The most distinctive feature of this site is a phenylalanine presented from a loop of the target, the bacterial damage-inducible protein DinB, with a glutamate directly after it. The loop lies beside helices that offer charged, polar and nonpolar side chains, so a binder has to satisfy several kinds of chemistry at once.

Target sequence: MKHYFKDLYNYHHATNQAIVKLLMDYQHLVTERSLGLISHSINAHQIWNARINGTQPFGVFETHSLENISKFDTANYHSTIEIIDSTNLEKVIEYNNSKGEPFSNAVADILFHISNHHSHHRGQLISDLKSSGIPSIVTDYIFYKRKPIAL

Starting design, a 71-residue minibinder: MTLWEQLEMKYSRQQIIQMLRQKAQDSLRDPKATDADRKFYRLLLEAVDEAEADPGKFHFLESYYDMINTI

A model of the two together, with the target as the first chain:
């Protein structure tokens, strides 16, 4: 299970960095909504890592420069790899939601949620970028993993 | 089913527009709102106005709704 999560987060990190490079190349076409979407995915990932680690969380709606998004994605990636390496994935994490209500989840469920959350908002972002005239790149997980069969 | 799909099953487009407008207005009046919160909800209010004027822009509201519901 730990090996699978590490490979999954390699995918998300590589994909987030490719998107940031795309946005830098087309920065004049990037809308505030698009920048907000990728910033939000980064914030949510950091917030969940902070809940696991007991550290200071980001604000949910903070907007970041493209350079800072690249740096925070890299920091998020390394923090998640460290969590995977050092934590029992069945460990239960207690946290409060935005209303102060208490909940709990296993680390494995949080790791799955962060991955699912990245994919969800990435779909919304890609649709926004297409509407802005920015070329699409392939982001589906299977294309990251597929290997051609030699003839 | 997504949270947005559940919302769309329960409410009309006009109802969703009014719900999101009310949420944005209430959040902008919150004395505890940060500058980032106010920027986000101003953008939502603009998106709501655009969706009301142009039905082809209604689908952009989904991303804002989903961002509000992140913990």
């Amino acid at each position: 299970m730990k090996h699978y999560f590490k490979d999954l987060y390699n995918y998300h990190h590589a994909t987030n960095q490719a998107i940031v490079k795309l946005l830098m190349d087309y920065q004049h076409l990037v809308t505030e909504r698009s920048l907000g979407l990728i910033s939000h995915s980064i914030n949510a990932h950091q917030i969940w890592n902070a809940r696991i680690n007991g550290t200071q969380p980001f604000g949910v709606f903070e907007t970041h420069s493209l350079e800072n998004i690249s740096k925070f994605d890299t920091a998020n990636y390394h923090s998640t790899i460290e969590i995977i390496d050092s934590t029992n994935l069945e460990k239960v994490i207690e946290y409060n939601n935005s209303k102060g209500e208490p909940f709990s989840n296993a680390v494995a469920d949080i790791l799955f949620h962060i991955s699912n959350h990245h994919s969800h908002h990435r779909g919304q972002l890609i649709s926004d970028l297409k509407s802005s005239g920015i070329p699409s790149i392939v982001t589906d997980y299977i294309f990251y993993k597929r290997k051609p069969i030699a003839l | 089913m997504t949270l947005w799909e559940q919302l769309e099953m329960k409410y009309s487009r006009q109802q969703i527009i009014q719900m999101l407008r009310q949420k944005a207005q209430d959040s902008l009046r919150d004395p505890k709102a940060t500058d980032a919160d106010r920027k986000f909800y101003r953008l939502l209010l603009e998106a709501v106005d655009e969706a009301e004027a142009d039905p082809g822009k209604f689908h952009f509201l989904e991303s804002y709704y989903d961002m509000i519901n992140t913990i």

Structures and binding outcomes alike are computed here, by modelling the complex; nothing is measured in the lab.

The phenylalanine is the target's F61, followed by E62. In the starting model, the binder's helix 3 covers this loop: F40 and Y41 lie against F61, A36 against E62, and K39 forms a salt bridge with the target's E32. Helix 4 runs along the target's helices, where F60 and Y64 meet R33, S63 and M67 meet L37, and D66 hydrogen-bonds to H120 and Q124. The C-terminal T70 reaches H40 and H117. This design is the first reference.

The first design carries K39F/E62R/Y64R. Binding to the target is what is examined for this variant, and the predicted result is a large loss relative to the reference, which stays unchanged. In the reference, K39 pairs with the target's E32, Y64 covers R33, and the binder's E62 only grazes Q124. The new model is too uncertain to show replacement contacts. Y64R sets a positive charge near the target's own R33, a likely source of repulsion, but the three mutations cannot be separated.

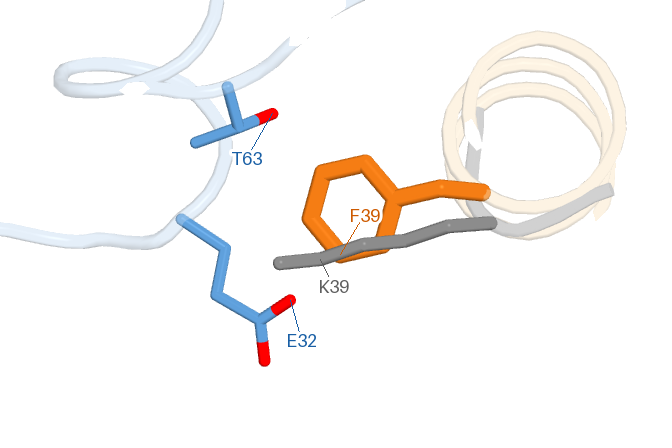
K39F in close-up near target residues E32 and T63, with the old side chain gray, the new one orange and the target blue, laid onto the earlier design's pose. These views use one predicted model apiece and draw its polar contacts as dashes; the text follows the consensus of the predictions, so the two can differ.

Next comes A36L/K39A/L43F, all on helix 3. Predicted binding verdict for the trio in the binder: much worsened, so the reference stays. A36 sits against the target's E62, while K39 and L43 both meet E32. No reliable contacts can be read for the new side chains. Larger groups at 36 and 43 may crowd a surface that is already closely covered, though the design does not show which mutation matters most.

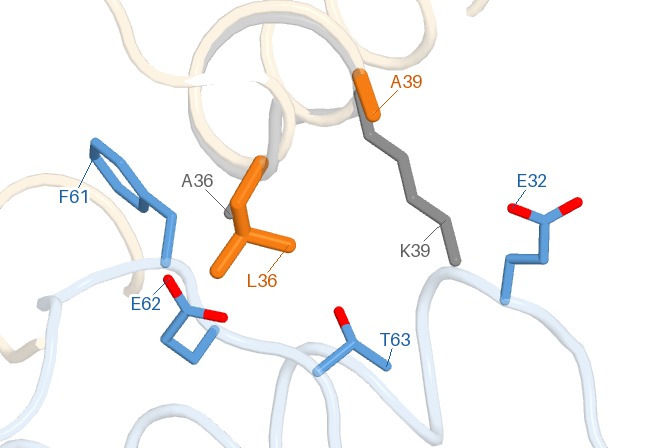
A36L and K39A, laid onto the earlier design's pose, near target residues E32, F61, E62 and T63.

A36K/D37Y also changes helix 3, and its predicted consequence for complex formation with the target is a large loss; the reference is kept. A36 touches the target's E62, and D37 makes only slight contact with F61. The modelled placement is again unreliable. Lysine's charge should suit E62, so charge at position 36 does not explain the result; added bulk at one or both positions is a more plausible reason.

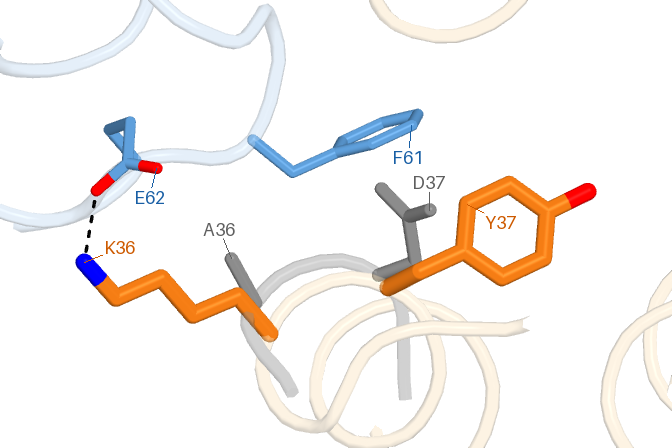
A36K and D37Y near target residues F61 and E62.

Introduce M67Q on helix 4 and what you get is no predicted shift in binding; the reference remains. M67 rests on the target's L37 and H40, and Q67 keeps both contacts. Glutamine is polar but still long enough to cover the same ground, which probably accounts for the tie.

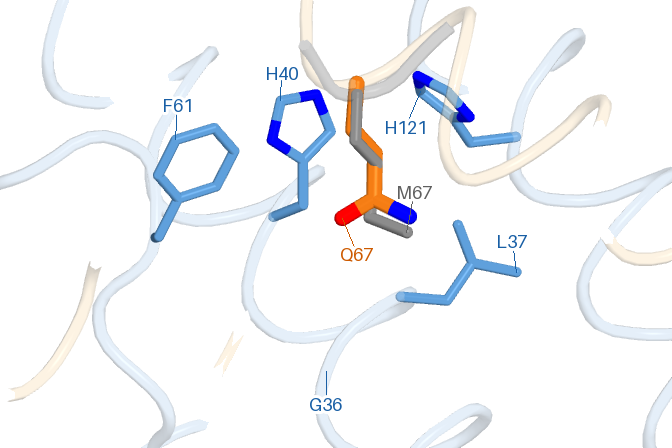
M67Q near target residues G36, L37, H40, F61 and H121.

F40S/I68M pairs a helix 3 mutation with one on helix 4. Binding to the target is what is examined, and the prediction is a large loss relative to the reference, which is retained. F40 lies against the target's F61, and I68 lightly touches the same residue. Neither new contact can be trusted in the model. Serine is small and polar, so F40S likely gives up nonpolar cover over F61, but the share owed to I68M is unknown.

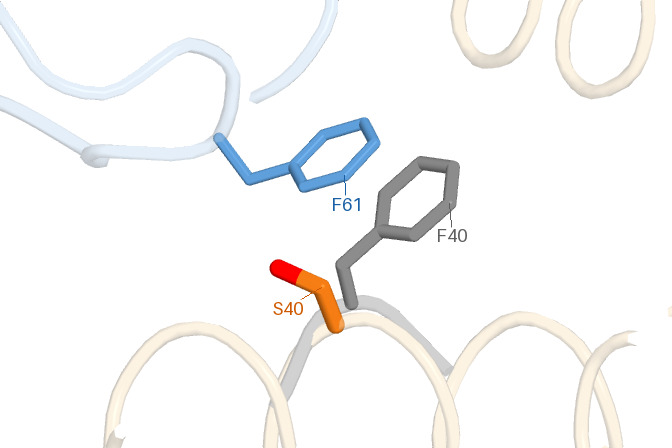
F40S, laid onto the earlier design's pose, near target residue F61.

K39S changes a single residue on helix 3. Predicted binding verdict, K39S in the binder: steady, with no change of reference. The salt bridge to the target's E32 disappears and S39 finds no lasting partner, while the binder's I71 gains contact with I47. The lost charge pair therefore seems to be worth little on its own, or the new nonpolar contact offsets it.

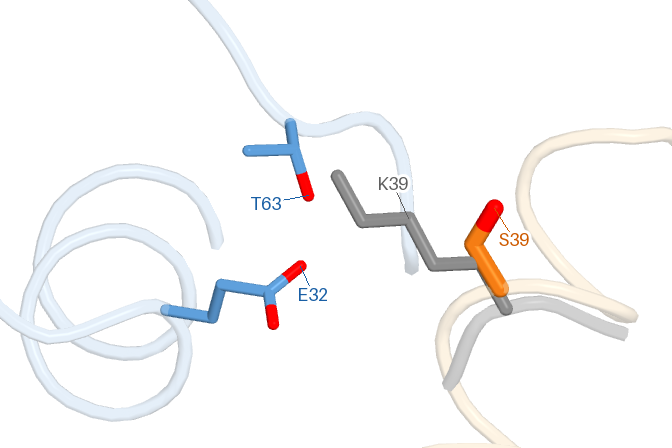
K39S near target residues E32 and T63.

F60D/Y64W/M67N rewrites three helix 4 positions, and its predicted consequence for complex formation with the target is a large loss. The reference stands. F60 covers the target's R33 and D128, Y64 also covers R33, and M67 meets L37 and H40. The model gives no dependable view of what replaces them. F60D may be poorly suited because it brings a negative charge toward D128, but the combined result cannot be pinned on it.

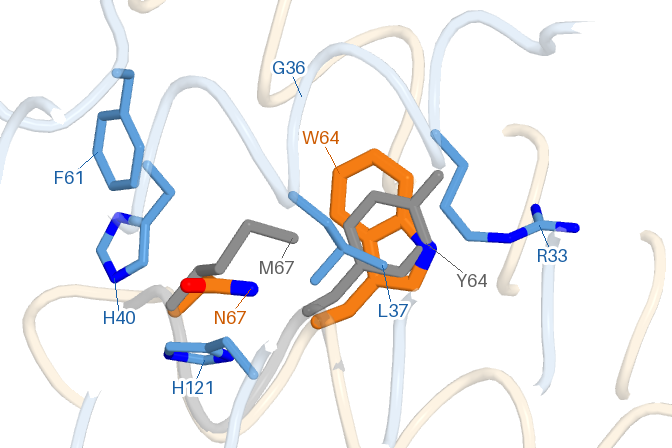
Y64W and M67N, laid onto the earlier design's pose, near target residues R33, G36, L37, H40, F61 and H121.

Introduce F60Y and what you get is no shift in predicted binding, and the reference is kept. Y60 still covers the target's R33 but no longer touches D128. Elsewhere, the binder's S63 loses L37 while I71 gains I47. Tyrosine retains the aromatic ring, which is probably why the contact with R33 survives.

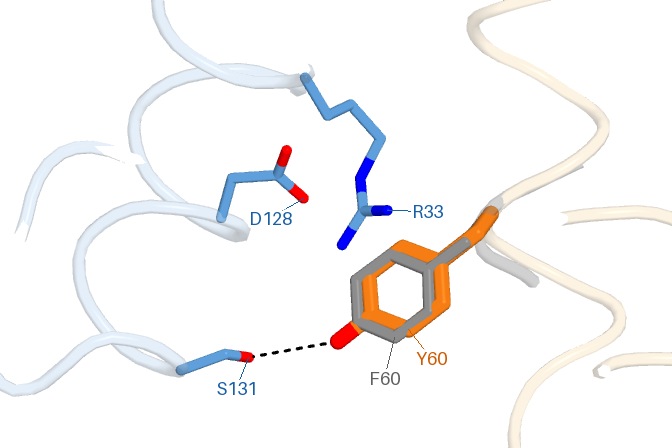
F60Y near target residues R33, D128 and S131.

F40W swaps one aromatic for a larger one. Binding to the target is what is examined for this variant, and the prediction is a loss relative to the reference, which stays in place. W40 still lies against the target's F61, and the only contact listed as lost is between the binder's S63 and L37. The contacts explain little of the decline; the bulkier ring may simply fit less well.

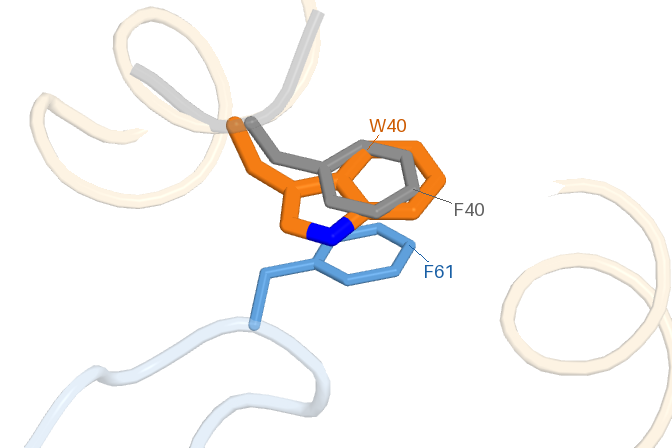
F40W near target residue F61.

D37A/F40M/F60H spans helices 3 and 4. Predicted binding verdict for the set: worsened, so the reference does not move. D37 and F40 face the target's F61, lightly in the first case, and F60 covers R33 and D128. The new contacts are not modelled reliably. F40M gives up an aromatic ring beside F61, a likely cost, though the other two mutations may contribute.

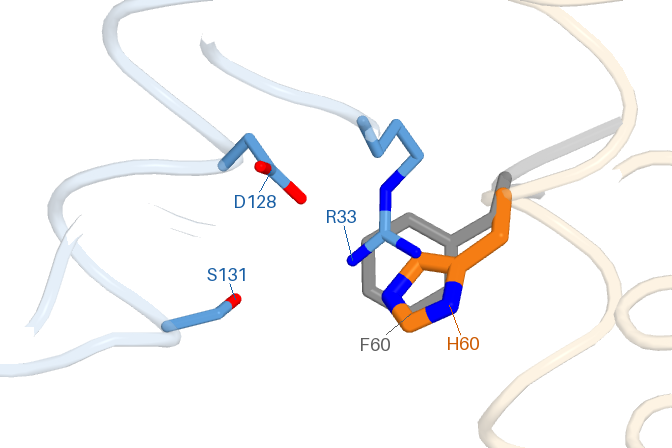
F60H near target residues R33, D128 and S131.

F60L/D66E alters two helix 4 positions, and its predicted consequence for complex formation with the target is a gain. It becomes the new reference. L60 still covers R33, and its backbone now hydrogen-bonds to that residue, though contact with D128 goes. E66 keeps the hydrogen bonds to H120 and Q124 and touches H121 as well as H120. S63 trades L37 and Q124 for a hydrogen bond to R33, I71 reaches I47, and Y64 leaves R33. Glutamate keeps the charge of aspartate with a longer reach, which may help, but the pair shares the credit.

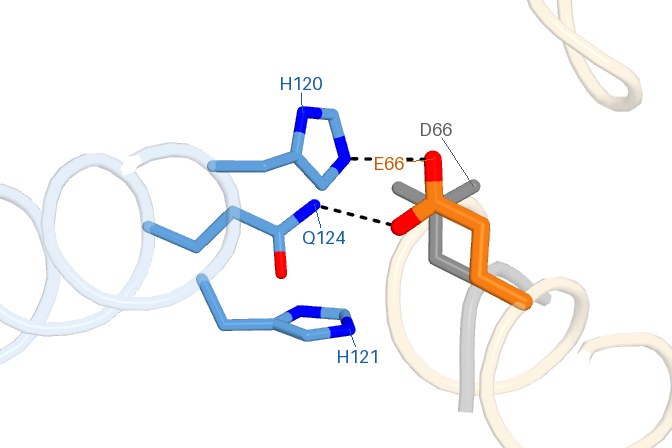
D66E near target residues H120, H121 and Q124.

Introduce K39R/E62G into this reference and what you get is no predicted shift in binding; F60L/D66E stays as the reference. K39 now makes only light contact with the target's E32 and T63, and R39 does the same. The binder's E62 had grazed H120 and Q124, and G62 leaves them, while Y64 regains R33. With such light contacts at both positions, there is probably little to win or lose.

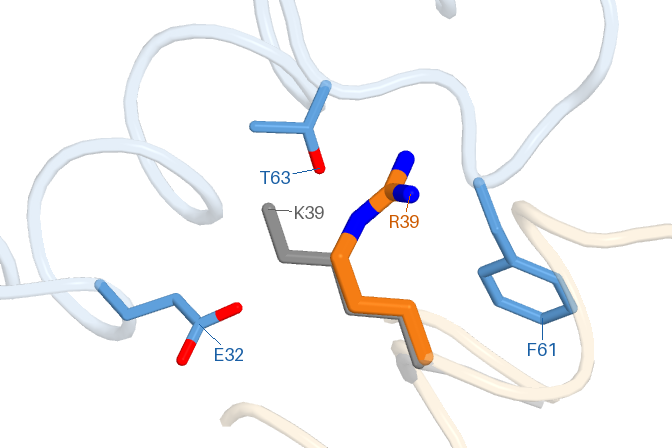
K39R near target residues E32, F61 and T63.

K39R/E62Q/M67Q follows. Binding to the target is what is examined for this variant, and the prediction is a gain over the reference, so all three mutations are carried forward. R39 now hydrogen-bonds to T63 and to the backbone of the target's F61. Q62 keeps the light contact with H120 and Q124, Q67 holds H40 but leaves L37, and Y64 covers R33 again. Arginine's several polar groups suit this loop edge, a plausible contribution, but the gain belongs to the set.

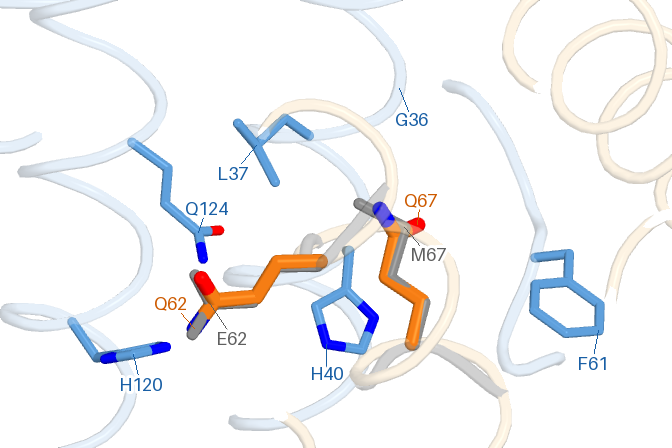
E62Q and M67Q near target residues G36, L37, H40, F61, H120 and Q124.

D37E/R39K/E66D makes three charge-preserving swaps. Predicted binding verdict for them in the binder: much worsened, and the reference remains. E37 settles against the target's F61, but K39 exchanges its hydrogen bonds with F61 and T63 for contact with E32. D66 keeps its hydrogen bonds to H120 and Q124 yet no longer lies against H120. S63 gains Q124, and Y41 loses F61. Charge alone evidently does not preserve the interface; side-chain size may matter too, though no single swap can be blamed.

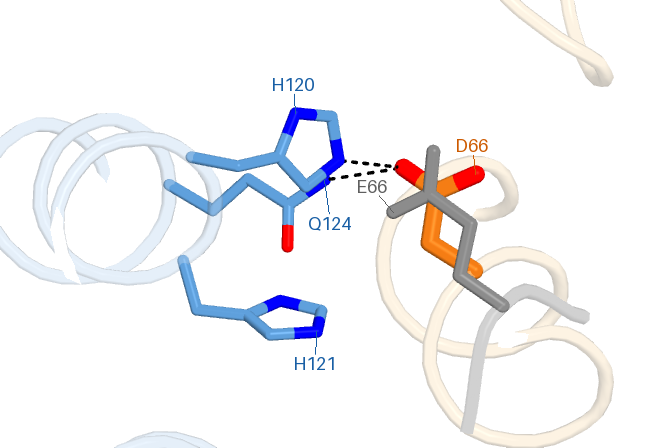
E66D near target residues H120, H121 and Q124.

S63P is a single helix 4 mutation, and its predicted consequence for complex formation with the target is a loss; the reference is kept. S63 hydrogen-bonds to R33, whereas P63 only rests against Q124. The backbone hydrogen bond from L60 to R33 also goes. Proline lacks serine's hydroxyl and tends to disturb helices, which fits both losses.

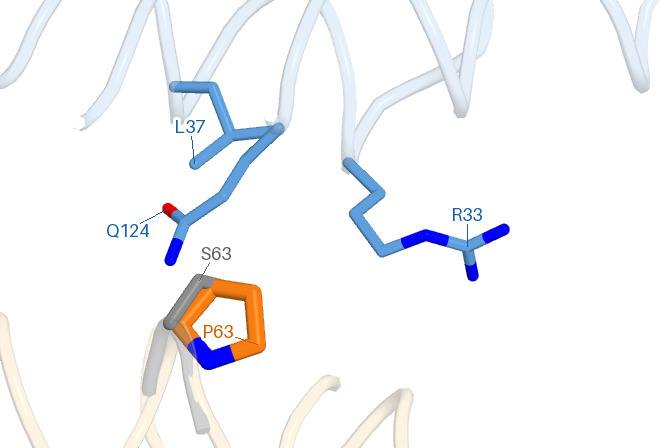
S63P near target residues R33, L37 and Q124.

Introduce F40N/L60K/I68R and what you get is a large predicted decline in binding, leaving the reference as it was. F40 lies against the target's F61, L60 covers R33, and I68 lightly touches F61 and S98. Their replacements have no trustworthy placement. L60K brings a positive charge to R33, a probable repulsion, but the three effects are entangled.

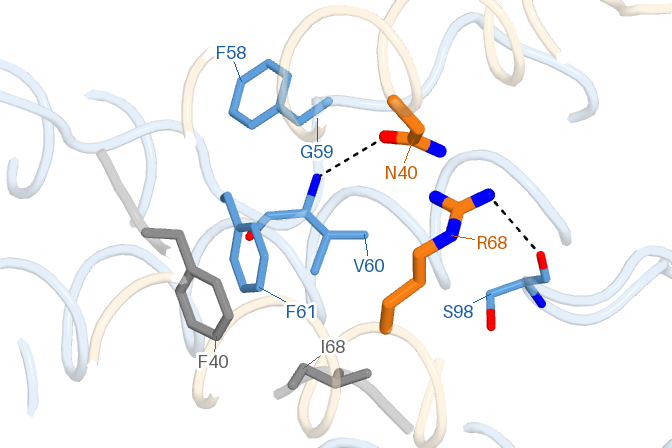
F40N and I68R near target residues F58, G59, V60, F61 and S98.

I71F changes the binder's last residue. Binding to the target is what is examined for this variant, and the prediction is a gain over the reference, so F71 is carried forward. I71 touches H40, A44, I47 and V60. F71 leaves H40 but adds W48 and R51, and the backbone hydrogen bond with the backbone of S98 remains. T70 now hydrogen-bonds to H40. The larger nonpolar ring likely covers more of this surface, and here the gain does belong to one mutation.

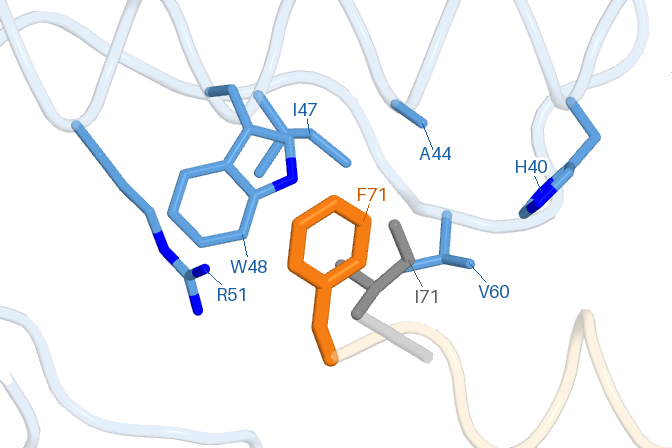
I71F near target residues H40, A44, I47, W48, R51 and V60.

F40V/L43A/Y64N trims three side chains. Predicted binding verdict for the trio: much worsened, so the F71 design stays the reference. F40 covers the target's F61, L43 meets E32, and Y64 covers R33. The model does not place the new side chains with confidence. All three are smaller, so lost contact area is a likely reason, without a way to divide it among them.

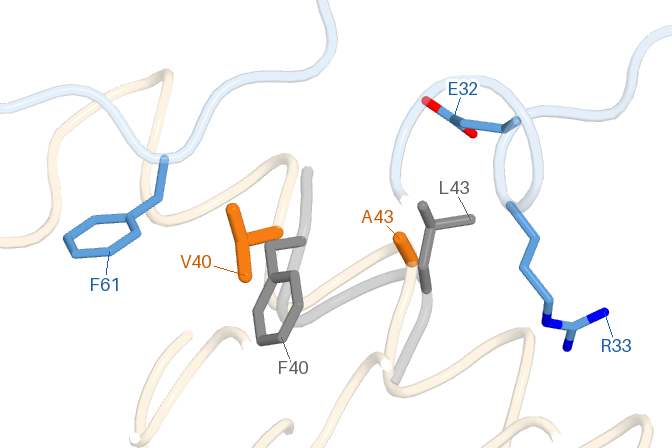
F40V and L43A near target residues E32, R33 and F61.

The best design overall is therefore the I71F variant, which also carries K39R, F60L, E62Q, D66E and M67Q. Its binding is predicted to be far better than that of the starting design.

Final design: MTLWEQLEMKYSRQQIIQMLRQKAQDSLRDPKATDADRRFYRLLLEAVDEAEADPGKFHLLQSYYEQINTF

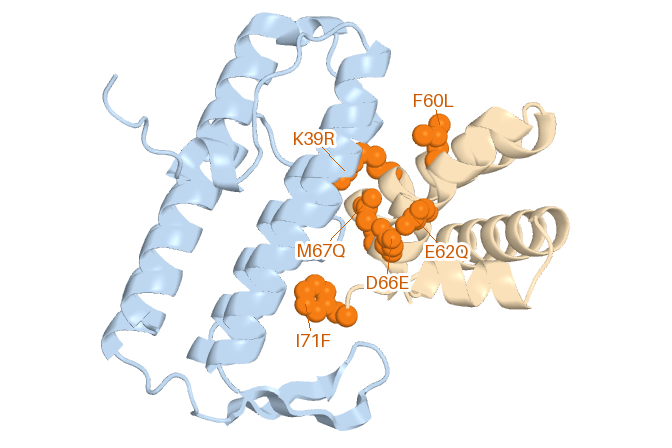
The whole final complex, with the target pale blue, the binder pale orange and the side chains that differ from the start shown as orange spheres.

What the predictions favor is a binder that covers the target's F61 and the neighboring helices together. At binder position 40, keep phenylalanine: tryptophan alone costs binding, and every smaller replacement appears in a losing combination. At 71, a large aromatic is the clearest single gain, reaching the target's I47, W48 and V60. At 60, leucine or an aromatic ring suits R33, while the charged or histidine versions occur only in losing sets. Position 66 favors glutamate for H120 and Q124, and 63 favors serine over proline.

Position 39 is more forgiving: serine ties with lysine, and arginine features in a gain without being isolated. Glutamine at 67 is tolerated alone and also belongs to that gain. Be cautious about enlarging A36 or replacing L43 or Y64, since each such change sits in a losing group, though none is tested alone. Above all, avoid small or polar side chains opposite F61 and added positive charge beside R33.